The target was a DUF6252 family protein from Hymenobacter: MRPLYLLLSSLSVLVACAKKDASPESQLPPVTQTGANTFGCLVNGKVWTPNGGDGNQVGNLVVSYDKTTAGGVLDIRTYRYTDVKKPNTQQYMILFVRQLHGPGTYSFKRNQHSRAYLHDFKTNCYFSSQDSATTYRNGSLTLTRLDEAAGIVSGTFHYTLYTPGCDSLKVTQGRFDCRM

The starting design was a 75-residue minibinder: MKKMTEEEILKYIKKRAKALGLDIFKKIKPPKKAKNIKTYDELADLIDENIAHESVNYEYLAKVVKKFLKKQKKK

Co-folded model of the target and the binder:
């Protein structure tokens, strides 16, 4: 009866593999440096990618780069809705780097010039690595490409923020690859 | 912000607001009010936090910048 056990084992593995292929990590855009206009991370273990919008002037993924002001500035703004039919489910994220010196790692720790920010409209919770109301902050952004000629900015990030009265915000597997 | 004139700082705010698609003409409540700003880094951080939302209260930020720069001249 070996063939029956092998079939059952194979079927179980195939089902498990198919369900594991739908894992949160596998649903993120790949880590690239080609200007694919992608952004993604896990927020408390759940896939977070930009979505929605009211179909007007401001897109759900915007990148701003200025090499001269304040020692160099990179500002990435993005949002999603947990339910695109409900405006009060918006989560608005900012990744901001000041004193930008090109590719490298920029810390979100206290007294650093970079900012990780999220406003969760459903819970009305605010998290900012530069705000004293956020009493725990750790993490970094690694800029892997900053290419003015090609118009490409790419990197990875992770952070944990805690604001009393809110659940902890743990952002992992962050990646972006944007045209400027 | 270091060693920027009032005009240069205000131009920076407008440039960032334009790049981010934010309206500067609405007189919204500022997302973050200035409190005991003593350094250019603190000013830069305040400006960035006030550019963080759906629009920018440019009139308010201009007043904050002017007040800050006056204090810097007295030091």
């Amino acid at each position: 009866m070996r063939p029956l056990y092998l079939l059952l084992s194979s079927l179980s593995v195939l089902v498990a593999c198919a369900k594991k292929d739908a894992s949160p990590e596998s649903q993120l855009p790949p880590v690239t440096q080609t200007g694919a206009n992608t952004f993604g991370c896990l927020v408390n273990g759940k896939v977070w990618t930009p979505n929605g919008g009211d179909g007007n002037q401001v897109g759900n993924l915007v990148v701003s780069y200025d090499k001269t002001t304040a020692g160099g500035v990179l500002d990435i703004r993005t949002y999603r809705y947990t339910d695109v039919k409900k405006p009060n489910t918006q989560q608005y994220m900012i990744l901001f780097v000041r004193q930008l010196h090109g590719p490298g790692t920029y810390s979100f720790k206290r007294n650093q010039h970079s900012r990780a920010y999220l406003h969760d409209f459903k819970t009305n919770c605010y998290f900012s690595s530069q705000d004293s109301a956020t009493t725990y902050r750790n993490g970094s952004l690694t800029l892997t490409r900053l290419d003015e000629a090609a118009g490409i900015v790419s990197g990875t990030f992770h952070y944990t923020l805690y604001t009393p009265g809110c659940d902890s915000l743990k952002v992992t597997q962050g990646r972006f690859d944007c045209r400027m | 912000m270091k060693k920027m004139t009032e005009e240069e700082i205000l131009k920076y705010i407008k440039k960032r607001a334009k790049a981010l698609g934010l309206d500067i003409f609405k007189k919204i409540k500022p997302p973050k009010k200035a409190k005991n700003i003593k350094t250019y880094d603190e000013l830069a951080d305040l400006i960035d936090e006030n550019i963080a939302h759906e629009s920018v209260n440019y009139e308010y930020l201009a007043k904050v910048v002017k007040k800050f720069l006056k204090k810097q001249k007295k030091k």

The site lay across the target's strands and neighbouring loops. It mixed acids (Asp66, Asp75, Asp131) and arginines (Arg77, Arg98, Arg115) with aromatic residues such as Tyr92, Phe96 and Tyr117. The binder met it mainly with its first two helices. All structures and changes in binding here were computed from modelled interfaces, and none was measured.

We began with Y12S/A19Q/L20Q/H53E. The binder's Tyr12 rested on target Thr69 and its Leu20 on target Asp75 and Arg77, while its Ala19 and His53 only grazed the surface. Predicted binding was reduced, and the mutant could not be placed reliably. Trading two large packing side chains for polar ones may have been the cost, though the four edits could not be separated.

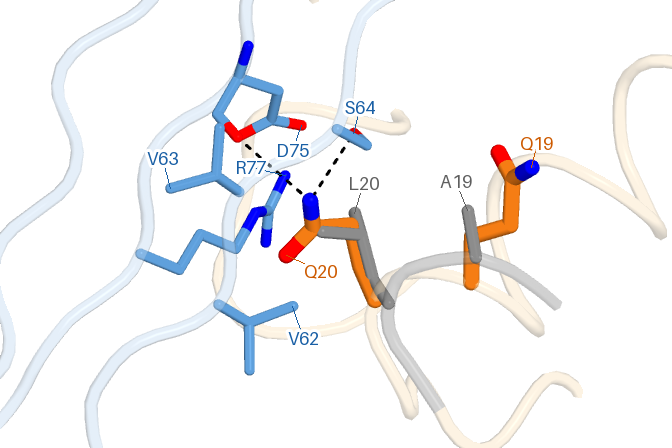
L20Q and A19Q are shown near target Val62, Ser64, Asp75 and Arg77, with old side chains gray, new ones orange and target residues blue. These views use one predicted model apiece and draw its polar contacts as dashes; only those that persist from model to model count as bonds in the text.

L20V shortened that same first-helix leucine lying against target Asp75 and Arg77. This edit was predicted to stabilize the complex, and the mutant became the best design so far. Valine kept both contacts, and the binder's Glu54, in a loop, gained packing on target Tyr92 and a hydrogen bond to target His119. Perhaps the smaller side chain let the binder settle a little differently.

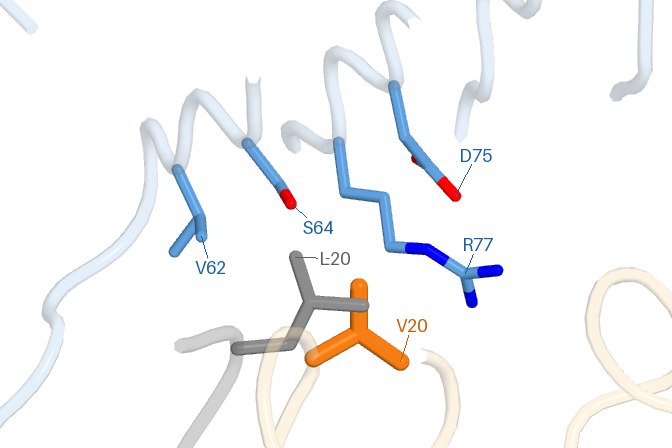
L20V is shown beside target Asp75 and Arg77.

On that background, E49R/A52G changed two second-helix residues facing target Arg115: Glu49 formed a salt bridge with it, and Ala52 packed against it. Predicted binding fell sharply, leaving no trustworthy pose. Glycine removes a packing methyl group and tends to loosen helices, which may have mattered, but its effect was not isolated from the charge reversal.

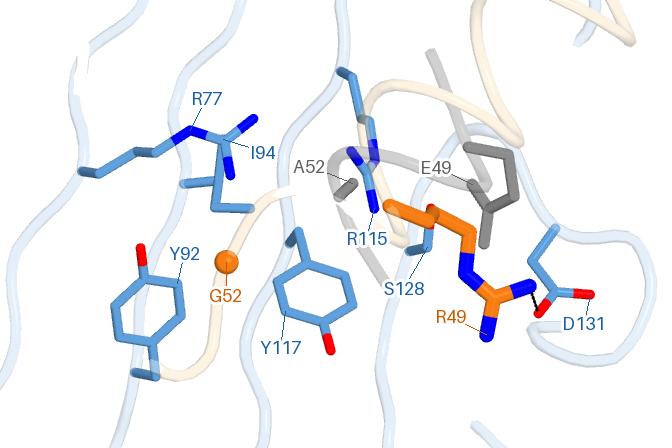
E49R and A52G are shown with target Arg115, Tyr117 and Asp131.

In K15Y/A19L/D41W/H53I, the binder's Lys15 had been salt-bridged to target Asp66. The other three sat at the margins, Ala19 by target Val62 and Ser64, Asp41 by target Arg98 and Gln99, and His53 by target Tyr117. The set was predicted to destabilize the complex strongly, and its placement was uncertain. Bulky hydrophobic groups probably could not stand in for charges along this largely polar edge.

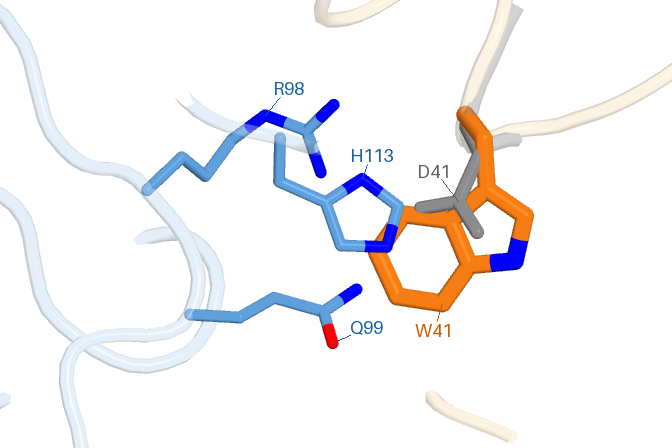
D41W is laid onto the earlier design's pose, near target Arg98, Gln99 and His113.

K15D/E54A altered the same lysine paired with target Asp66, along with the glutamate touching target Tyr92 and His119. Predicted binding was reduced. Neither new residue held a steady contact, and the binder's Arg16 lost its packing on target Phe96. Aspartate would be expected to repel Asp66, and alanine is short and cannot offer a side-chain hydrogen bond, so either could have contributed.

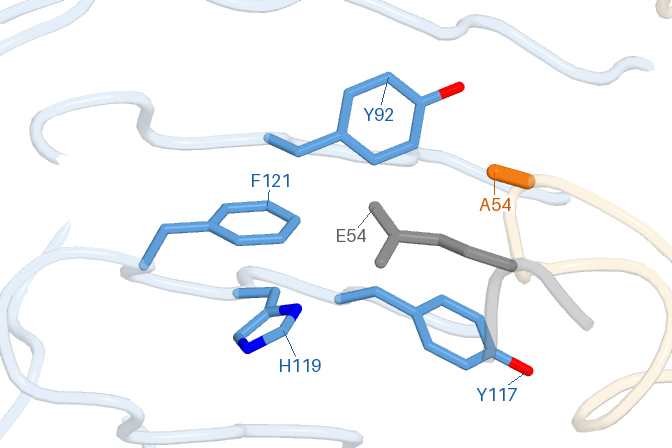
E54A is shown with target Tyr92, Tyr117 and His119.

E49N/A52V returned to the binder's Glu49 and Ala52, both in contact with target Arg115. The model predicted a less stable complex. Val52 packed on target Phe96, Arg115 and Tyr117, but Asn49 only brushed Arg115. The binder's Glu54 gained a salt bridge to target Arg77 and lost its hydrogen bond to His119. The extra packing brought no net gain, and the contacts did not reveal why.

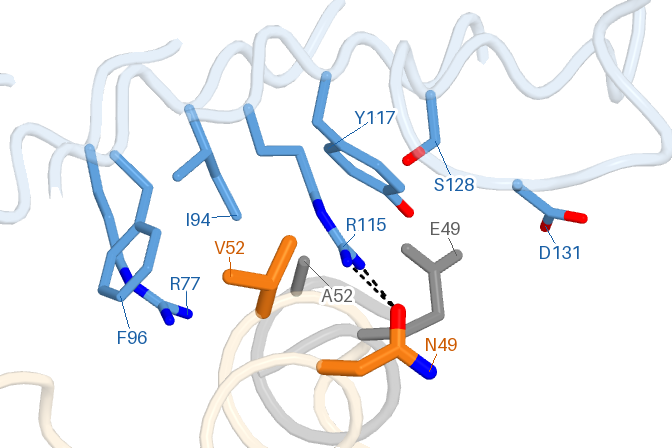
A52V and E49N are shown with target Phe96, Arg115 and Tyr117.

E49R/H53R put arginines in place of the glutamate bridging to target Arg115 and the histidine grazing target Tyr117. Predicted binding improved, and both edits joined L20V in the best design so far. Arg49 only skimmed target Gln130, while Arg53 made a hydrogen bond involving the backbone with target Arg77. Added positive charge may have suited the region around target Asp131, though neither edit could be credited alone. The salt bridge from position 49 was apparently dispensable.

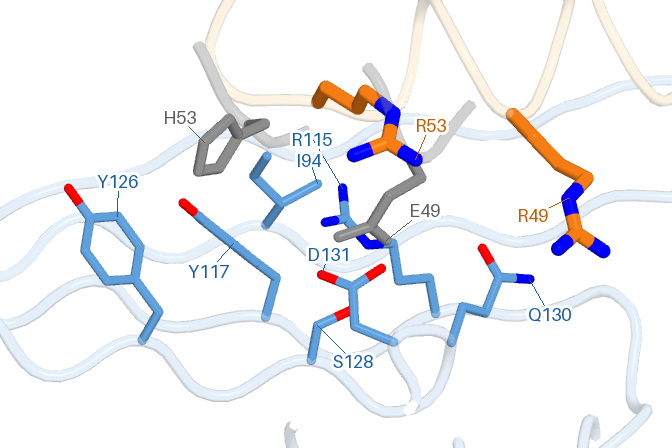
H53R and E49R are shown near target Arg115, Tyr117, Gln130 and Asp131.

From there, K15Y/A44L replaced the binder's lysine partner for target Asp66 and its second-helix alanine resting on target Thr69. A large loss of binding was predicted, with no dependable pose. Every mutant that removed Lys15 had now lost ground, suggesting that its charge mattered, although each carried other edits too.

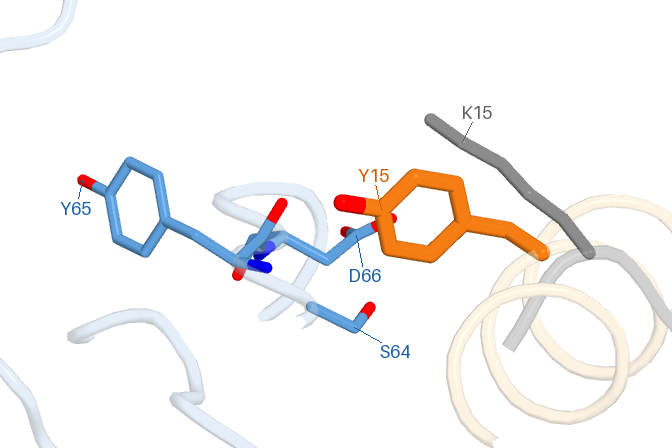
K15Y is laid onto the earlier design's pose, beside target Ser64, Tyr65 and Asp66.

Y12N/D45E/D48I/A52Y reached across both helices. The binder's Tyr12 lay on target Asp66, Thr68 and Thr69, its Asp45 and Asp48 both paired with target Arg98, and its Ala52 touched target Phe96 and Arg115. Predicted binding was greatly reduced, and the model could not settle on an arrangement. Losing an aromatic ring, disturbing the acid pair and crowding position 52 were all plausible causes.

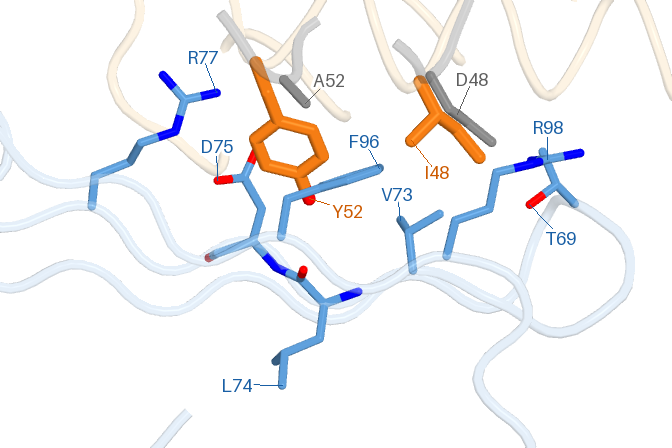
A52Y and D48I are laid onto the earlier design's pose, near target Val73, Phe96 and Arg98.

A44L then appeared by itself, enlarging the alanine that sat on target Thr69. It was predicted to destabilize the complex. The pose shifted, with Leu44 packing on target Ala70 and Arg98. The binder's Val20 lost target Asp75, and its Arg16 came close to the like charge of target Arg77. In this background, making room for leucine seemed to cost the first helix some of its fit.

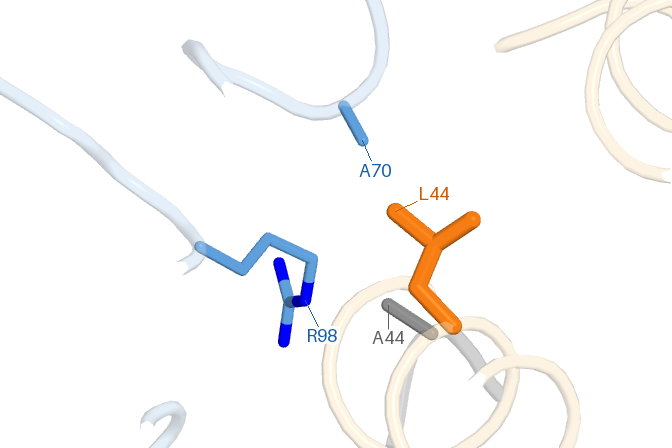
A44L is shown near target Ala70 and Arg98, with the old binder laid onto the new pose.

M4V/D41Q changed a methionine near the binder's N terminus, which leaned on target Thr68, and an aspartate just touching target Arg98. Predicted binding dropped steeply, and no reliable pose emerged. Such modest contacts hardly explained the size of the drop, though Asp41 may have supplied useful negative charge near Arg98.

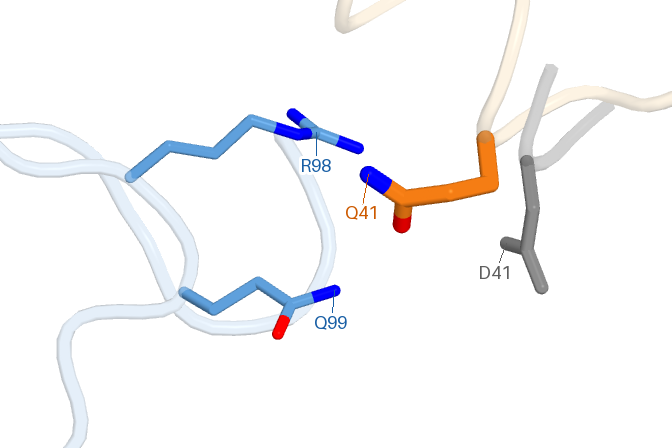
D41Q is laid onto the earlier design's pose, beside target Arg98 and Gln99.

With D45W/R53Q, the residues at stake were the binder's Asp45, salt-bridged to target Arg98, and its Arg53, hydrogen-bonded to target Arg77. The pair was predicted to destabilize the complex severely, and the binder's position was left in doubt. Tryptophan cannot replace an ion pair, which offered one likely reason, but the loss of Arg53 could have shared the blame.

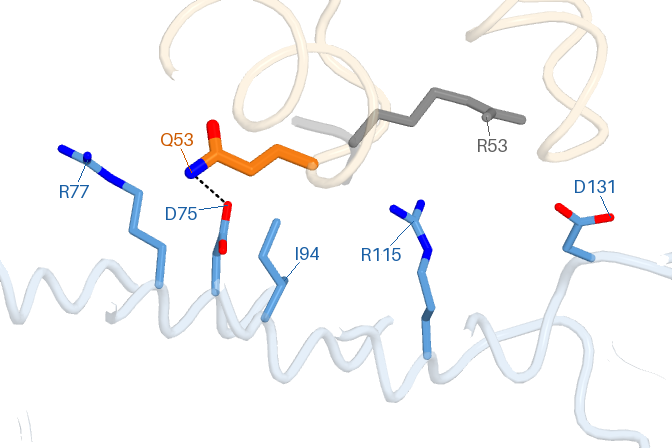
R53Q is shown with target Arg77, Arg115 and Asp131.

K11E reversed the charge of a first-helix lysine that had no steady contact with the target. Predicted binding was much reduced, without a credible pose. No direct contact accounted for this, although an effect on the helix or on longer-range electrostatics was possible.

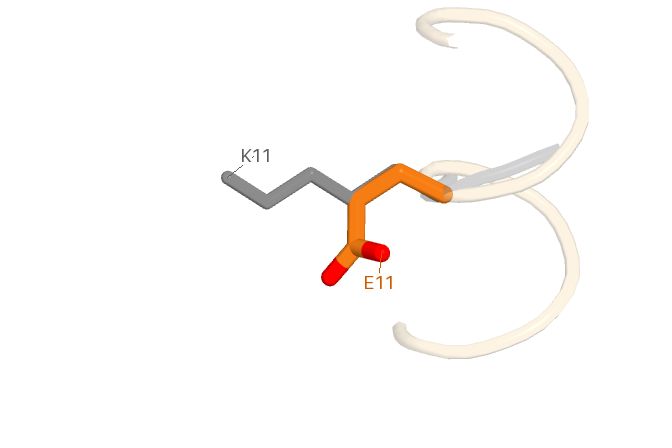
K11E is laid onto the earlier design's pose, with no target residue close enough to draw.

Next came R16I/K18E/G21S/E54Q. The binder's Arg16 formed a salt bridge with target Asp75, and its Lys18 and Gly21 lightly touched target Val58. Its Glu54 lay against target Tyr92, Tyr117 and His119, hydrogen-bonding to the last two. The prediction was a far less stable complex whose geometry was unresolved. Arg16 and Glu54 had the most contacts to lose, making them the likelier causes.

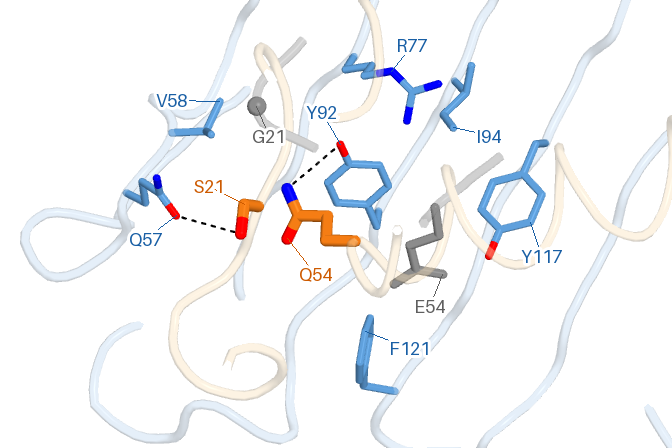
E54Q and G21S are shown with target Val58, Tyr92 and Tyr117.

V20L/N36D/A44L/R53N involved the binder's Val20 on target Asp75 and Arg77, its Ala44 on target Thr69, its Arg53 bonded to target Arg77, and its Asn36, a loop residue with no lasting contact. Predicted binding was heavily reduced, and the pose could not be trusted. As with D45W/R53Q, the decline accompanied removal of Arg53, which hinted at its value without proving it.

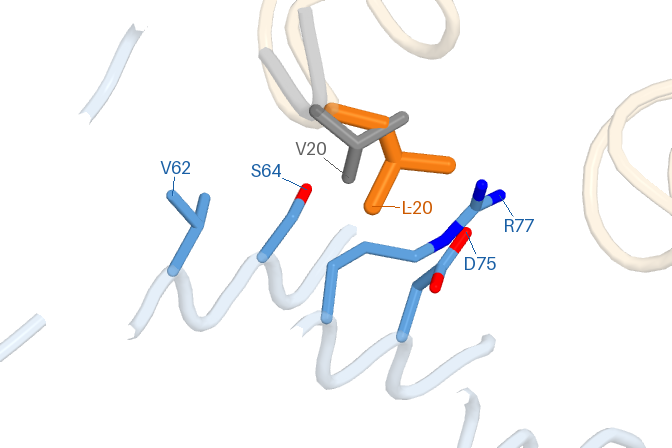
V20L is laid onto the earlier design's pose, next to target Asp75 and Arg77.

N50R lengthened a second-helix asparagine that made no persistent contact with the target. This single edit was predicted to destabilize the complex greatly, and the model found no convincing placement. The contacts gave no explanation, though added positive charge near an arginine-rich surface might have been unwelcome.

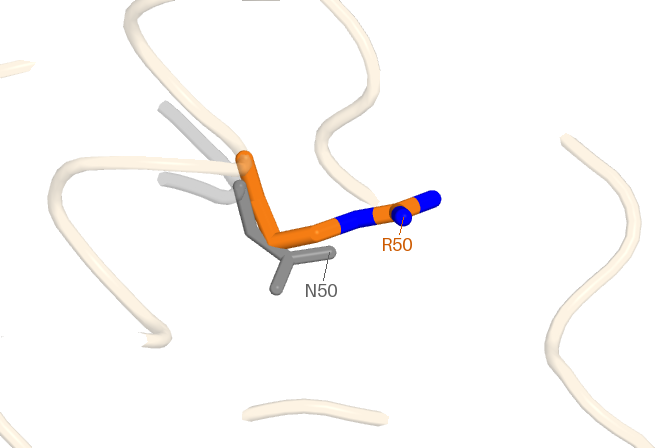
N50R is laid onto the earlier design's pose, with no target residue near enough to draw.

V20L/A44L/R49E/K71E again changed the valine on target Asp75 and Arg77 and the alanine on target Thr69. It also changed the binder's Arg49, which skimmed target Gln130, and its Lys71, a third-helix residue without a steady contact. Predicted binding improved, and all four edits were kept. The pose shifted, placing Leu20 on target Arg77 and Leu44 on target Arg98. Glu49 hydrogen-bonded to target Ser128, despite lying near the like charge of Asp131, with which the binder's Lys32 gained a salt bridge. Glu71 made no steady contact. Since A44L alone had been unfavorable and L20V favorable, the gain probably depended on the combination and its new pose.

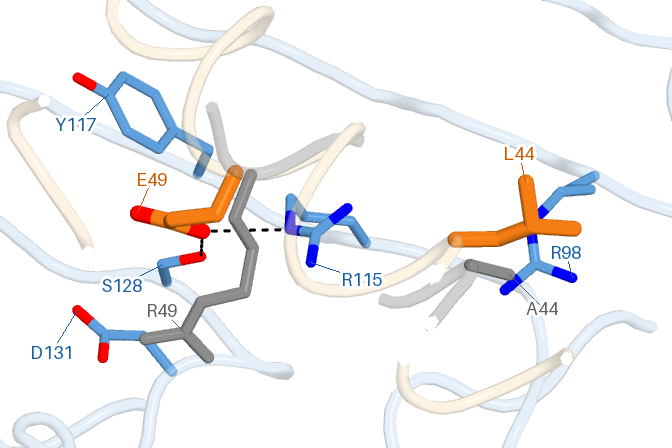
R49E and A44L are shown with target Arg98, Ser128 and Asp131, the old binder laid onto the new pose.

That mutant was the best overall. With positions 20 and 49 restored, it differed from the start only by A44L/H53R/K71E, yet its predicted binding was greatly improved and its interface was modelled with confidence.

Its sequence was: MKKMTEEEILKYIKKRAKALGLDIFKKIKPPKKAKNIKTYDELLDLIDENIARESVNYEYLAKVVKKFLKEQKKK

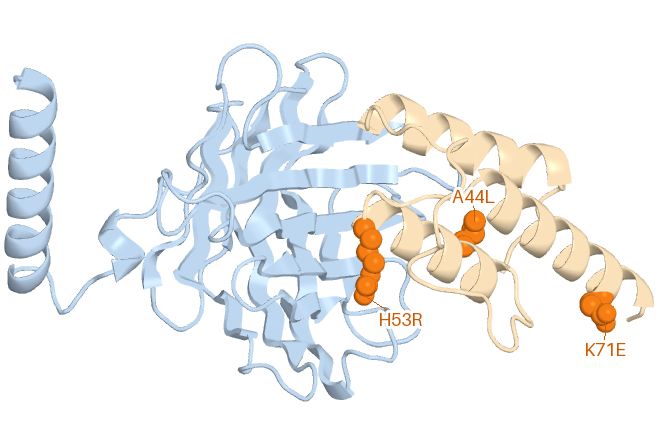
The whole final complex is shown with the target pale blue, the binder pale orange and the side chains that differ from the start as orange spheres.

For this target, the predictions favored matched charges supported by packing. On the binder's first helix, that meant Lys15 and Arg16 facing target Asp66 and Asp75, an aromatic Tyr12 on target Thr69 and Ala70, and an aliphatic residue at 20 against target Arg77. On the second helix, it meant acids at 41, 45 and 48 around target Arg98, with Asp48 also reaching Arg115, and a small Ala52 on target Tyr117. The binder's Arg53 packed on target Tyr126 and joined Lys32 in pairing with target Asp131, while its Glu54 met target Arg77 and Tyr92. Much of this rested on combined edits, so the individual contributions remained uncertain.

The preferred residues at binder positions 20, 44 and 49 appeared to depend on one another and on the pose. The predictions argued against replacing the paired charges with hydrophobic bulk, against altering Ala52, and against assuming that residues without contacts, such as Lys11 and Asn50, were free to change.